Side-chain replacements in an antibody Fv against E2 family protein E

Our target was E2 family protein E from Bacillota, possibly just one domain of it: MPLLEDDEQYLTEKGWRFEIHEEPERTLLVIKDYQLPSKFTLDMTDVLIIIPRLYPMNPLDMFWVRPEIRLKASGAYPQAADYFENYLGDRWQRFSRHYQWRPNIDSLESHLRVIQNSLERA

We began with this Fv, its heavy chain (HC) and light chain (LC) each numbered sequentially: VH: EVQLVESGPALVKPTQTLTLTCSFSGFSLDTDGMMVSWIRQPPGKALEWLALIAVILGKDYITYSSSLKTRLTISKDTSKSQVVLTMTNMDPVDTATYYCARRVFLQDTNAFVFDLWGRGTLVTVSS VL: QPVLTQPPSASGTPGQRVTISCSGSSSLIDVNKISWYQQVPGTAPKLLIYGDDKRASGVPDRFSGSKSATSASLAISGLQSEDEADYYCAAFDSIGSDTTVFGGGTKLTVL

Predicted complex (target, then binder):
């Protein structure tokens, strides 16, 4: 299932390198080489966003990264980021981040802003 | 008043196709966030979800139970405020009360629920 | 195929507290919001609890919900004879197929 036109336009205008992996019931969007704040053990990672069929009525929720990241200073996983799940034949680190979803307002753009803020505040 | 009412045959013979109609009032499927499902319950047994139909950004979305999807078709008639379920090749094990229910998204919790159910209609499959 | 497992029965006497469990994988229970439905025999199910722990409109405060990573629980305090019903937990698979999974149901008997 293709991205919504506005979402694809947003990714393209921002210069995101991304992959779209379609499944019968959902779309797996991978943002490639996502730049990380310097506090993490890697400079970049891939970010997975799961887009359900009923999006934007169904929320975008959480995000996943591969390779896994830790905080440099402690060596620990970030808060609520120590769970792993398998997608696309690989093991992805889950970041359990939740916010109130507004189906007529929120989008991939707002979700990516939540992701960036979450990583900055980790 | 917001309600849903199921209608259809009370008795169906094995191998026949069942057609059930959900007539609803007080809401429209053309309104984002309003969805309708079919759910069945064999006598004395658990609820089993069958299908969903929704309209999102002017486009129809349909999902079926994976175990029954080859036998099910769900459709809508917005001019009549109806949703129709067909189920092919009926068998006595399909004897059940069939419910239609409204699914809504509740923003305070990001939860989907079935907030409104029809009374159900008993369909007996017997020769 | 995701599954929610409930005990088939539970019982209590008036005034007691009863809990009904609903267990499943963390990808089903932790990730999704759990709802609970009450079904009095001969009637359609009725929404009781949503969003893991919120009561639906008109539901008495003696009903409460809670959740952990692999289990959800419905608690009924101050049990009354009208609470005799079947209780179902449900989850909507929000990051999967967008299907609904119901638990097997628990028949509550008030002795």
């Amino acid at each position: 299932m293709p991205l919504l036109e506005d979402d694809e336009q947003y990714l393209t205008e921002k210069g995101w390198r991304f992959e779209i992996h379609e499944e019968p019931e959902r779309t797996l969007l991978v943002i490639k080489d996502y730049q990380l704040p310097s506090k993490f053990t890697l400079d970049m990672t891939d970010v997975l966003i799961i887009i359900p069929r009923l999006y934007p009525m169904n929320p975008l929720d959480m995000f996943w990264v591969r390779p896994e990241i830790r905080l440099k200073a402690s060596g620990a996983y970030p808060q609520a980021a120590d769970y792993f799940e398998n997608y696309l034949g690989d093991r992805w680190q889950r970041f359990s981040r939740h916010y109130q979803w507004r189906p007529n307002i929120d989008s991939l753009e707002s979700h990516l802003r939540v992701i960036q803020n979450s990583l900055e505040r980790a | 008043e917001v309600q849903l009412v199921e209608s259809g045959p009370a008795l169906v013979k094995p191998t026949q196709t069942l057609t059930l109609t959900c007539s609803f009032s007080g809401f429209s499927l053309d309104t984002d966030g309003m969805m309708v499902s079919w759910i069945r319950q064999p006598p004395g047994k658990a609820l089993e979800w069958l299908a969903l139909i929704a309209v999102i950004l002017g486009k129809d979305y349909i999902t079926y139970s994976s175990s029954l999807k080859t036998r099910l078709t769900i459709s809508k008639d917005t001019s009549k405020s109806q949703v129709v379920l067909t189920m092919t090749n009926m068998d006595p094990v399909d004897t059940a009360t069939y419910y239609c229910a409204r699914r809504v998204f509740l923003q305070d919790t990001n939860a989907f629920v079935f907030d409104l159910w029809g009374r159900g209609t008993l369909v007996t499959v017997s020769s | 195929q995701p599954v929610l497992t409930q005990p088939p029965s539970a019982s209590g006497t008036p005034g007691q507290r009863v809990t009904i469990s609903c267990s499943g994988s963390s990808s089903l229970i932790d990730v999704n919001k759990i709802s609970w439905y009450q079904q009095v025999p001969g009637t359609a199910p009725k929404l009781l609890i949503y969003g893991d722990d919120k009561r639906a409109s008109g539901v008495p405060d003696r009903f409460s919900g809670s959740k952990s990573a692999t289990s959800a629980s419905l608690a009924i305090s101050g049990l009354q004879s009208e609470d005799e019903a079947d209780y179902y937990c449900a989850a909507f698979d929000s990051i999967g197929s967008d299907t609904t999974v119901f638990g097997g149901g628990t028949k509550l008997t008030v002795l």

Every structure and outcome here reflects how a prediction model saw the interface, and none was measured in a laboratory.

The first replacement was HC Tyr61Arg, in CDR-H2, where tyrosine lay against Arg53 and Leu54 of the target. When it was introduced, the predicted complex was tighter, and this became the baseline, the best design so far. Arginine kept Leu54 and reached the target's Met1, while HC Gln107 added contact with target Gln100. No salt bridge appeared, so the contacts offered no clear explanation.

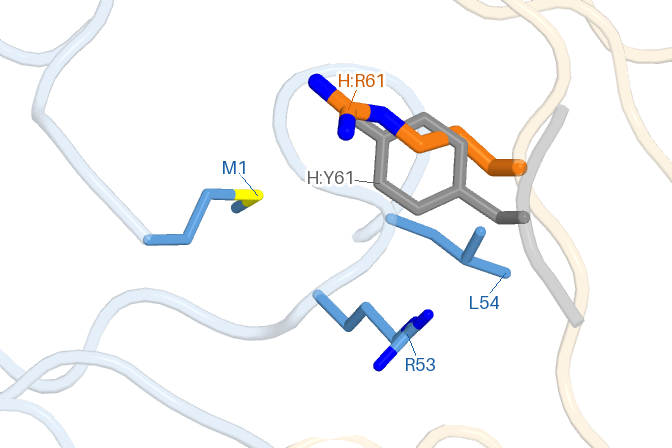
HC Tyr61Arg is shown near Met1, Arg53 and Leu54, with the old side chain gray, the new one orange and target residues blue. Throughout, dashed lines are the polar contacts of just the one model drawn; the discussion ignores those that don't recur across predictions.

Next came HC Phe105Met, in CDR-H3, where the ring rested on target Pro59, Trp101 and Pro103. This variant was predicted to engage the target about as strongly as the baseline, which stayed in place. Methionine held both prolines but lost Trp101, suggesting that a flexible hydrophobic side chain could do much of the ring's job.

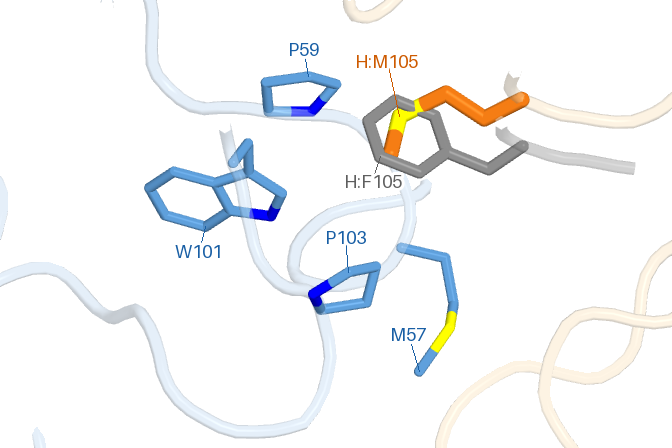
HC Phe105Met is shown with target Pro59, Trp101 and Pro103.

We then saw HC Phe105Arg paired with LC Asp98Glu. The phenylalanine covered that same patch, while the CDR-L3 aspartate touched target Leu54 and hydrogen-bonded to Asn58 and the backbone of Arg53 and Leu54. The predicted verdict was severely detrimental, and both were dropped. No reliable binding arrangement emerged. A charge among prolines and tryptophan could be costly, though neither replacement was isolated.

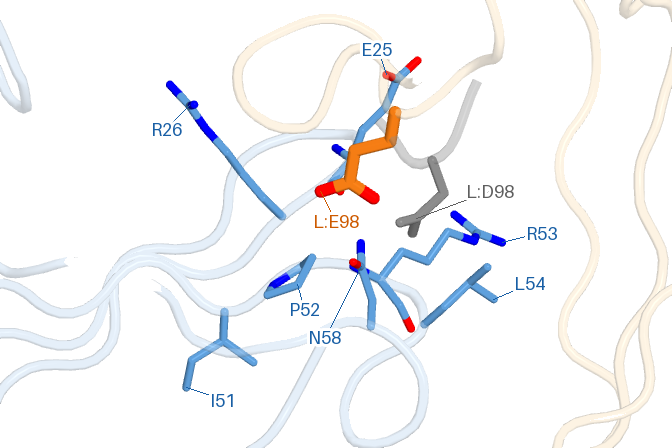
LC Asp98Glu, overlaid on the earlier design's pose, is shown near target Arg53, Leu54 and Asn58.

LC Gly96Glu and LC Ser97Arg changed neighbours in CDR-L3. The glycine grazed target Glu25 and Arg26, and the serine hydrogen-bonded to Glu25. Here predicted binding fell sharply, so the baseline stood. The model could not place this variant confidently. Although the new charges looked complementary, two long side chains may have crowded the loop, or it may have needed glycine's flexibility.

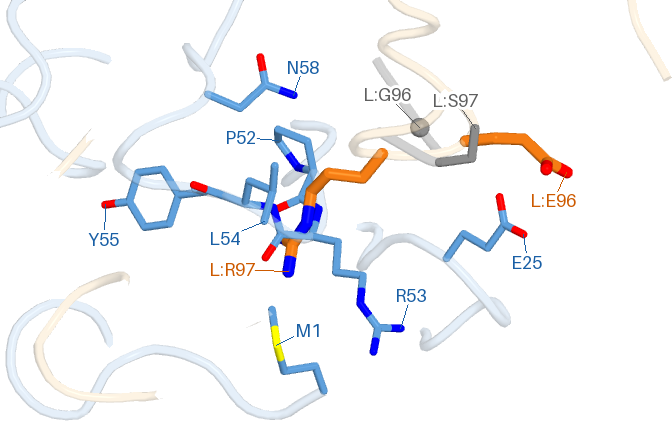
LC Gly96Glu and Ser97Arg, overlaid on the earlier design's pose, are shown near target Glu25 and Arg53.

HC Asn110Tyr replaced a CDR-H3 residue that touched target Gln100 and Trp101 and hydrogen-bonded to the backbone of Tyr99 and Trp101. Relative to the baseline, predicted binding deteriorated greatly, and the variant was discarded. Its docking was uncertain. Asparagine's compact amide can both donate and accept hydrogen bonds, and a bulky phenol probably could not meet the backbone in the same way.

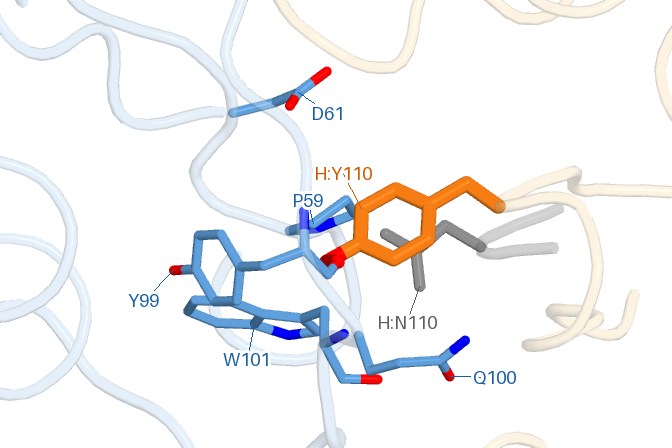
HC Asn110Tyr is shown with target Tyr99, Gln100 and Trp101.

HC Asp32Ala, in CDR-H1, came with HC Ile56Tyr, in CDR-H2. Both original residues touched target Met57. In this variant the predicted hold on the target was weaker, and neither was kept. Alanine made no lasting contact. Tyrosine reached target Pro56 as well as Met57, but HC Leu57 lost target Leu4 and Pro56. The ring may have displaced its neighbour, though removing the aspartate could also have mattered.

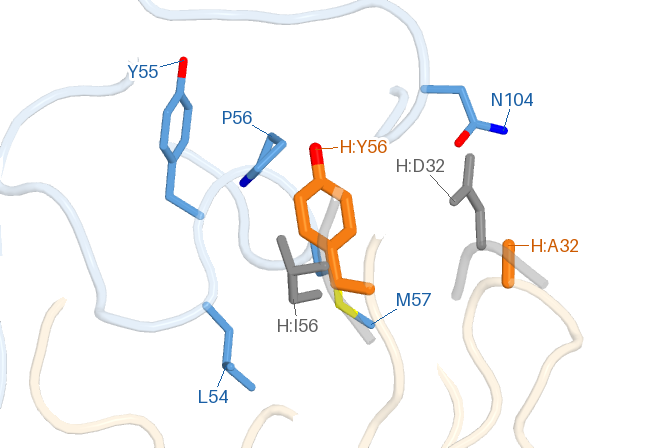
HC Asp32Ala and Ile56Tyr are shown near target Pro56 and Met57.

HC Met35Phe and LC Ile95Val altered two hydrophobic contacts, the CDR-H1 methionine on target Leu54 and Met57, and the CDR-L3 isoleucine on target Ile50 and Met62. With both introduced, the predicted complex was far weaker, and we kept the baseline. No dependable pose was found. A rigid ring may have crowded one site, or the shorter valine underfilled the other.

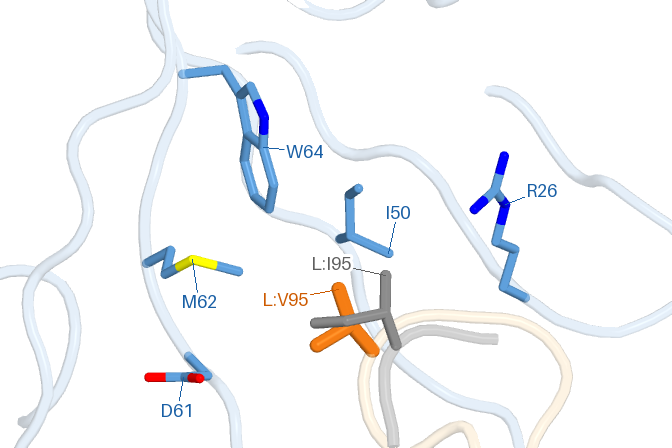
LC Ile95Val is shown with target Ile50, Met62 and Trp64.

Next were HC Ile56Val and LC Ser26Phe. The isoleucine sat on target Met57, and the CDR-L1 serine only brushed target Tyr83. This variant was predicted to engage the target more strongly, and both replacements went forward. Valine touched Leu54 as well as Met57, and phenylalanine settled against Tyr83. Aromatic packing and a better fit for the smaller valine were both plausible contributors.

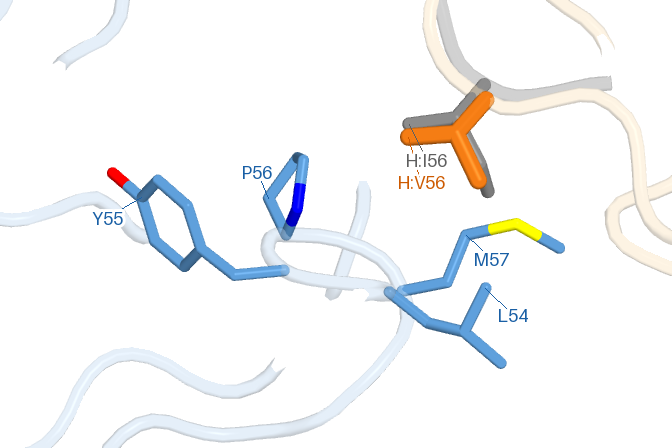
HC Ile56Val is shown with target Leu54, Pro56 and Met57.

LC Asp30Tyr replaced the CDR-L1 residue that formed a salt bridge with target Arg94. The predicted effect was strongly detrimental, and the aspartate stayed. Tyrosine found no steady partner. LC Phe26 picked up contact with Arg94, but that apparently could not make up for the lost charge pair.

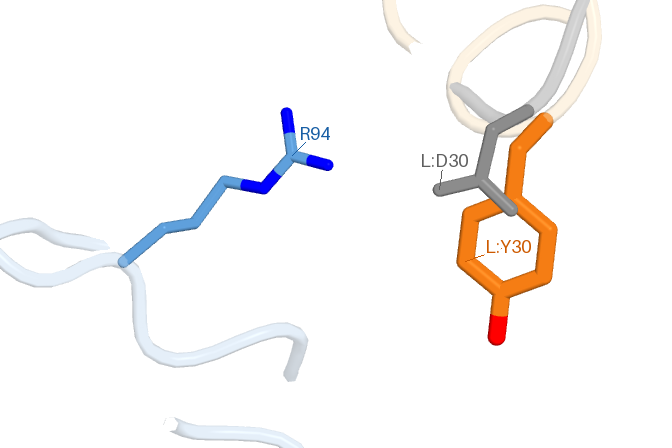
LC Asp30Tyr is shown beside target Arg94.

LC Leu28Phe was then combined with LC Asp98Glu. The CDR-L1 leucine had no regular target contact, and in this baseline the aspartate simply rested on target Leu54. Here predicted binding rose, and the pair entered the baseline. Phenylalanine stayed off the target. Glutamate lay along target Pro52, Arg53 and Leu54, hydrogen-bonding to the backbone of the last two and to Asn58. Its extra methylene may have eased that reach, though an indirect effect of LC Phe28 remained possible. In hindsight, HC Arg105 looked the likelier cause of the earlier loss involving this glutamate.

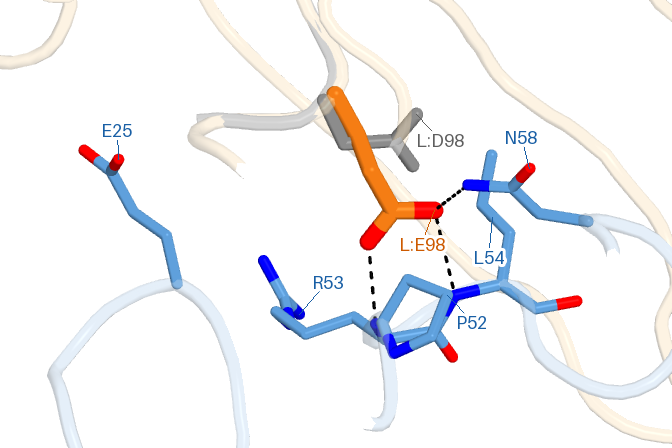
LC Asp98Glu is shown with target Pro52, Arg53, Leu54 and Asn58.

HC Met34Glu changed a CDR-H1 residue with no stable target contact, alongside HC Arg61Tyr, where arginine touched target Leu54. Relative to the baseline, predicted binding was essentially unchanged, so neither was adopted. Glutamate made no steady contact either, while tyrosine covered target Met1, Arg53 and Leu54. Those extra contacts brought no evident benefit.

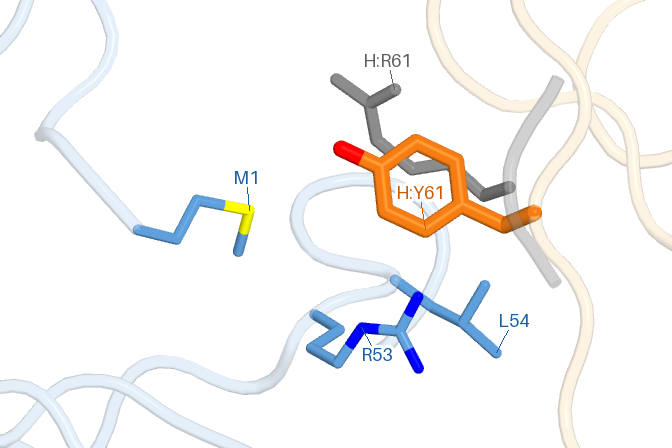
HC Arg61Tyr is shown with target Met1, Arg53 and Leu54.

LC Ile95Leu came with LC Glu98Asp. The isoleucine touched target Ile50 and Trp64 and made a backbone hydrogen bond to Arg26, while glutamate held its network around target Arg53, Leu54 and Asn58. The predicted hold was about the same, and the baseline remained. Leucine kept the backbone bond and traded Ile50 for Met62. Aspartate retained Leu54 contact and the Asn58 bond but lost its bonds to the target backbone. New HC contacts with target Arg53 and Leu54 may have compensated, or glutamate's advantage may have been modest.

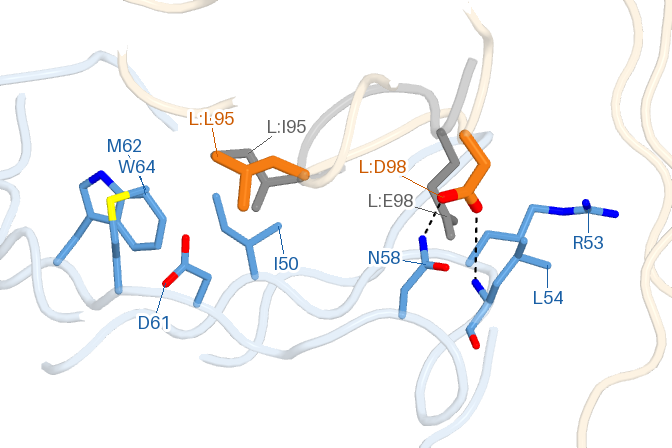
LC Ile95Leu and Glu98Asp are shown with target Ile50, Leu54, Asn58, Met62 and Trp64.

LC Glu98Asp appeared again, shortening that same acid, now with HC Asn110Met, where asparagine bonded to the backbone of target Tyr99 and Trp101. When these were introduced, the predicted complex was much weaker, and both were set aside. Methionine lay against target Gln100 and Trp101 without those hydrogen bonds, while aspartate still bonded to Leu54 and Asn58. Since aspartate had just been tolerated, losing the amide was the likelier cause, in agreement with HC Asn110Tyr.

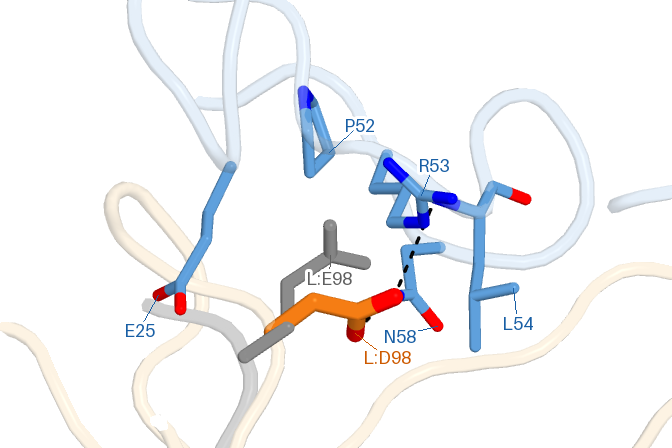
LC Glu98Asp is shown near target Arg53, Leu54 and Asn58.

HC Val56Trp was paired with LC Ser27Asp. The valine touched target Met57, and the CDR-L1 serine skimmed target Tyr83, Glu85 and Arg94. This variant was predicted to engage the target far less strongly and was not retained. Tryptophan spread across target Pro56, Met57, Pro103 and Asn104, but HC Leu57 again lost Leu4 and Pro56. Aspartate hydrogen-bonded to Tyr83 yet sat near the negative Glu85. Crowding, repulsion or both could have been responsible.

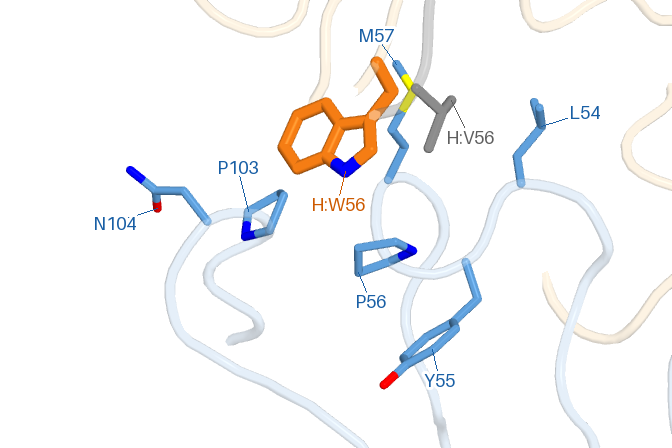
HC Val56Trp is shown with target Pro56, Met57, Pro103 and Asn104.

HC Arg61Tyr was then tested alone, replacing the arginine on target Leu54. The predicted effect was inconsequential, so arginine stayed. Tyrosine touched both Arg53 and Leu54 of the target. Arginine's early advantage therefore seemed to depend on the surrounding design.

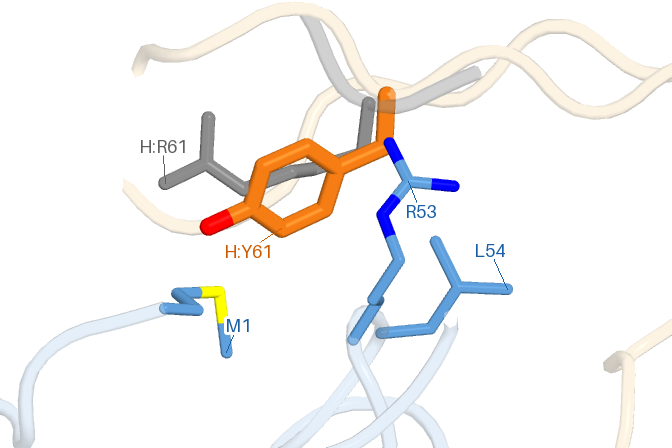
HC Arg61Tyr is shown beside target Arg53 and Leu54.

HC Arg103Leu replaced a CDR-H3 residue with only glancing contact to target Leu54, together with LC Val31Ala, whose CDR-L1 valine sat on target Met62. Here predicted binding increased, giving a new baseline. Leucine made no consistent contact, and alanine only grazed target Asp61, Met62 and Arg94. However, LC Ser27 gained a backbone hydrogen bond to target Arg94, and LC Asp30 gained bonds to target Ser96 and His98. The smaller alanine may have let the loop settle closer, although the leucine could also have contributed.

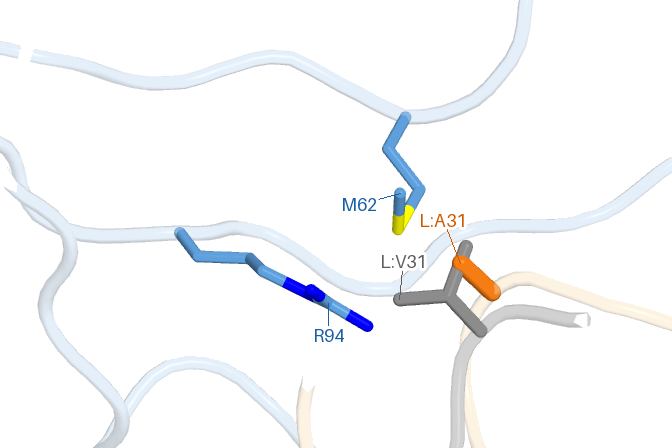
LC Val31Ala is shown with target Met62 and Arg94.

LC Asp30Pro replaced the aspartate that now paired with target Arg94, hydrogen-bonded to Ser96 and used its backbone to bond with His98. Relative to the baseline, predicted binding declined, and the replacement was rejected. Proline made only marginal contact with Arg94 and His98. It has neither a carboxylate nor a backbone NH, and, as with tyrosine, the missing salt bridge probably mattered.

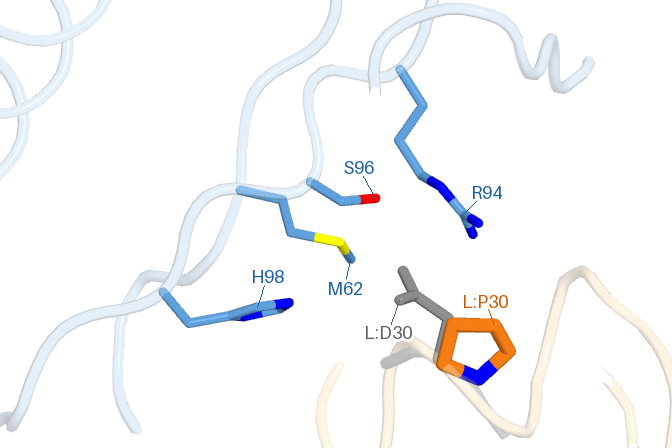
LC Asp30Pro is shown with target Arg94, Ser96 and His98.

The best design overall carried HC Ile56Val, Tyr61Arg and Arg103Leu with LC Ser26Phe, Leu28Phe, Val31Ala and Asp98Glu. It had a confidently modelled interface and was predicted to bind far better than the starting Fv.

Its sequence was: VH: EVQLVESGPALVKPTQTLTLTCSFSGFSLDTDGMMVSWIRQPPGKALEWLALIAVVLGKDRITYSSSLKTRLTISKDTSKSQVVLTMTNMDPVDTATYYCARLVFLQDTNAFVFDLWGRGTLVTVSS VL: QPVLTQPPSASGTPGQRVTISCSGSFSFIDANKISWYQQVPGTAPKLLIYGDDKRASGVPDRFSGSKSATSASLAISGLQSEDEADYYCAAFDSIGSETTVFGGGTKLTVL

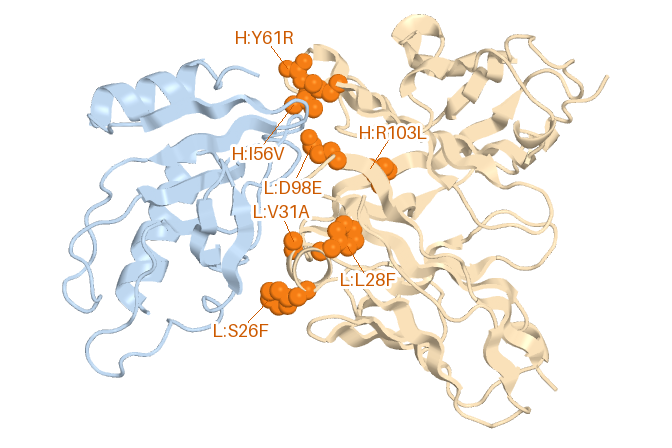
The final complex is shown with the target pale blue, the binder pale orange and side chains that differ from the start as orange spheres.

So what did this target want? Most clearly, the predictions favored two short polar anchors: aspartate at LC 30 against target Arg94, and asparagine at HC 110 against the backbone of target Tyr99 and Trp101. They also favored an acid at LC 98 near target Leu54 and Asn58, with glutamate retained and aspartate tolerated.

Around these, they favored hydrophobic side chains of fitting size: valine at HC 56 and methionine at HC 35 by target Met57, leucine at HC 57 on target Leu4 and Pro56, phenylalanine or methionine at HC 105 on target Pro59 and Pro103, and isoleucine or leucine at LC 95 by target Trp64. The best design also had an aromatic ring at LC 26 on target Tyr83 and a small residue at LC 31, each introduced with another replacement. HC 61 accepted arginine or tyrosine.

The predictions argued firmly against replacing either anchor. With less certainty, because the changes came in pairs, they disfavored large rings at HC 35 or 56, valine at LC 95, arginine at HC 105, an acid at LC 27 near target Glu85, and long charged side chains at LC 96 and 97.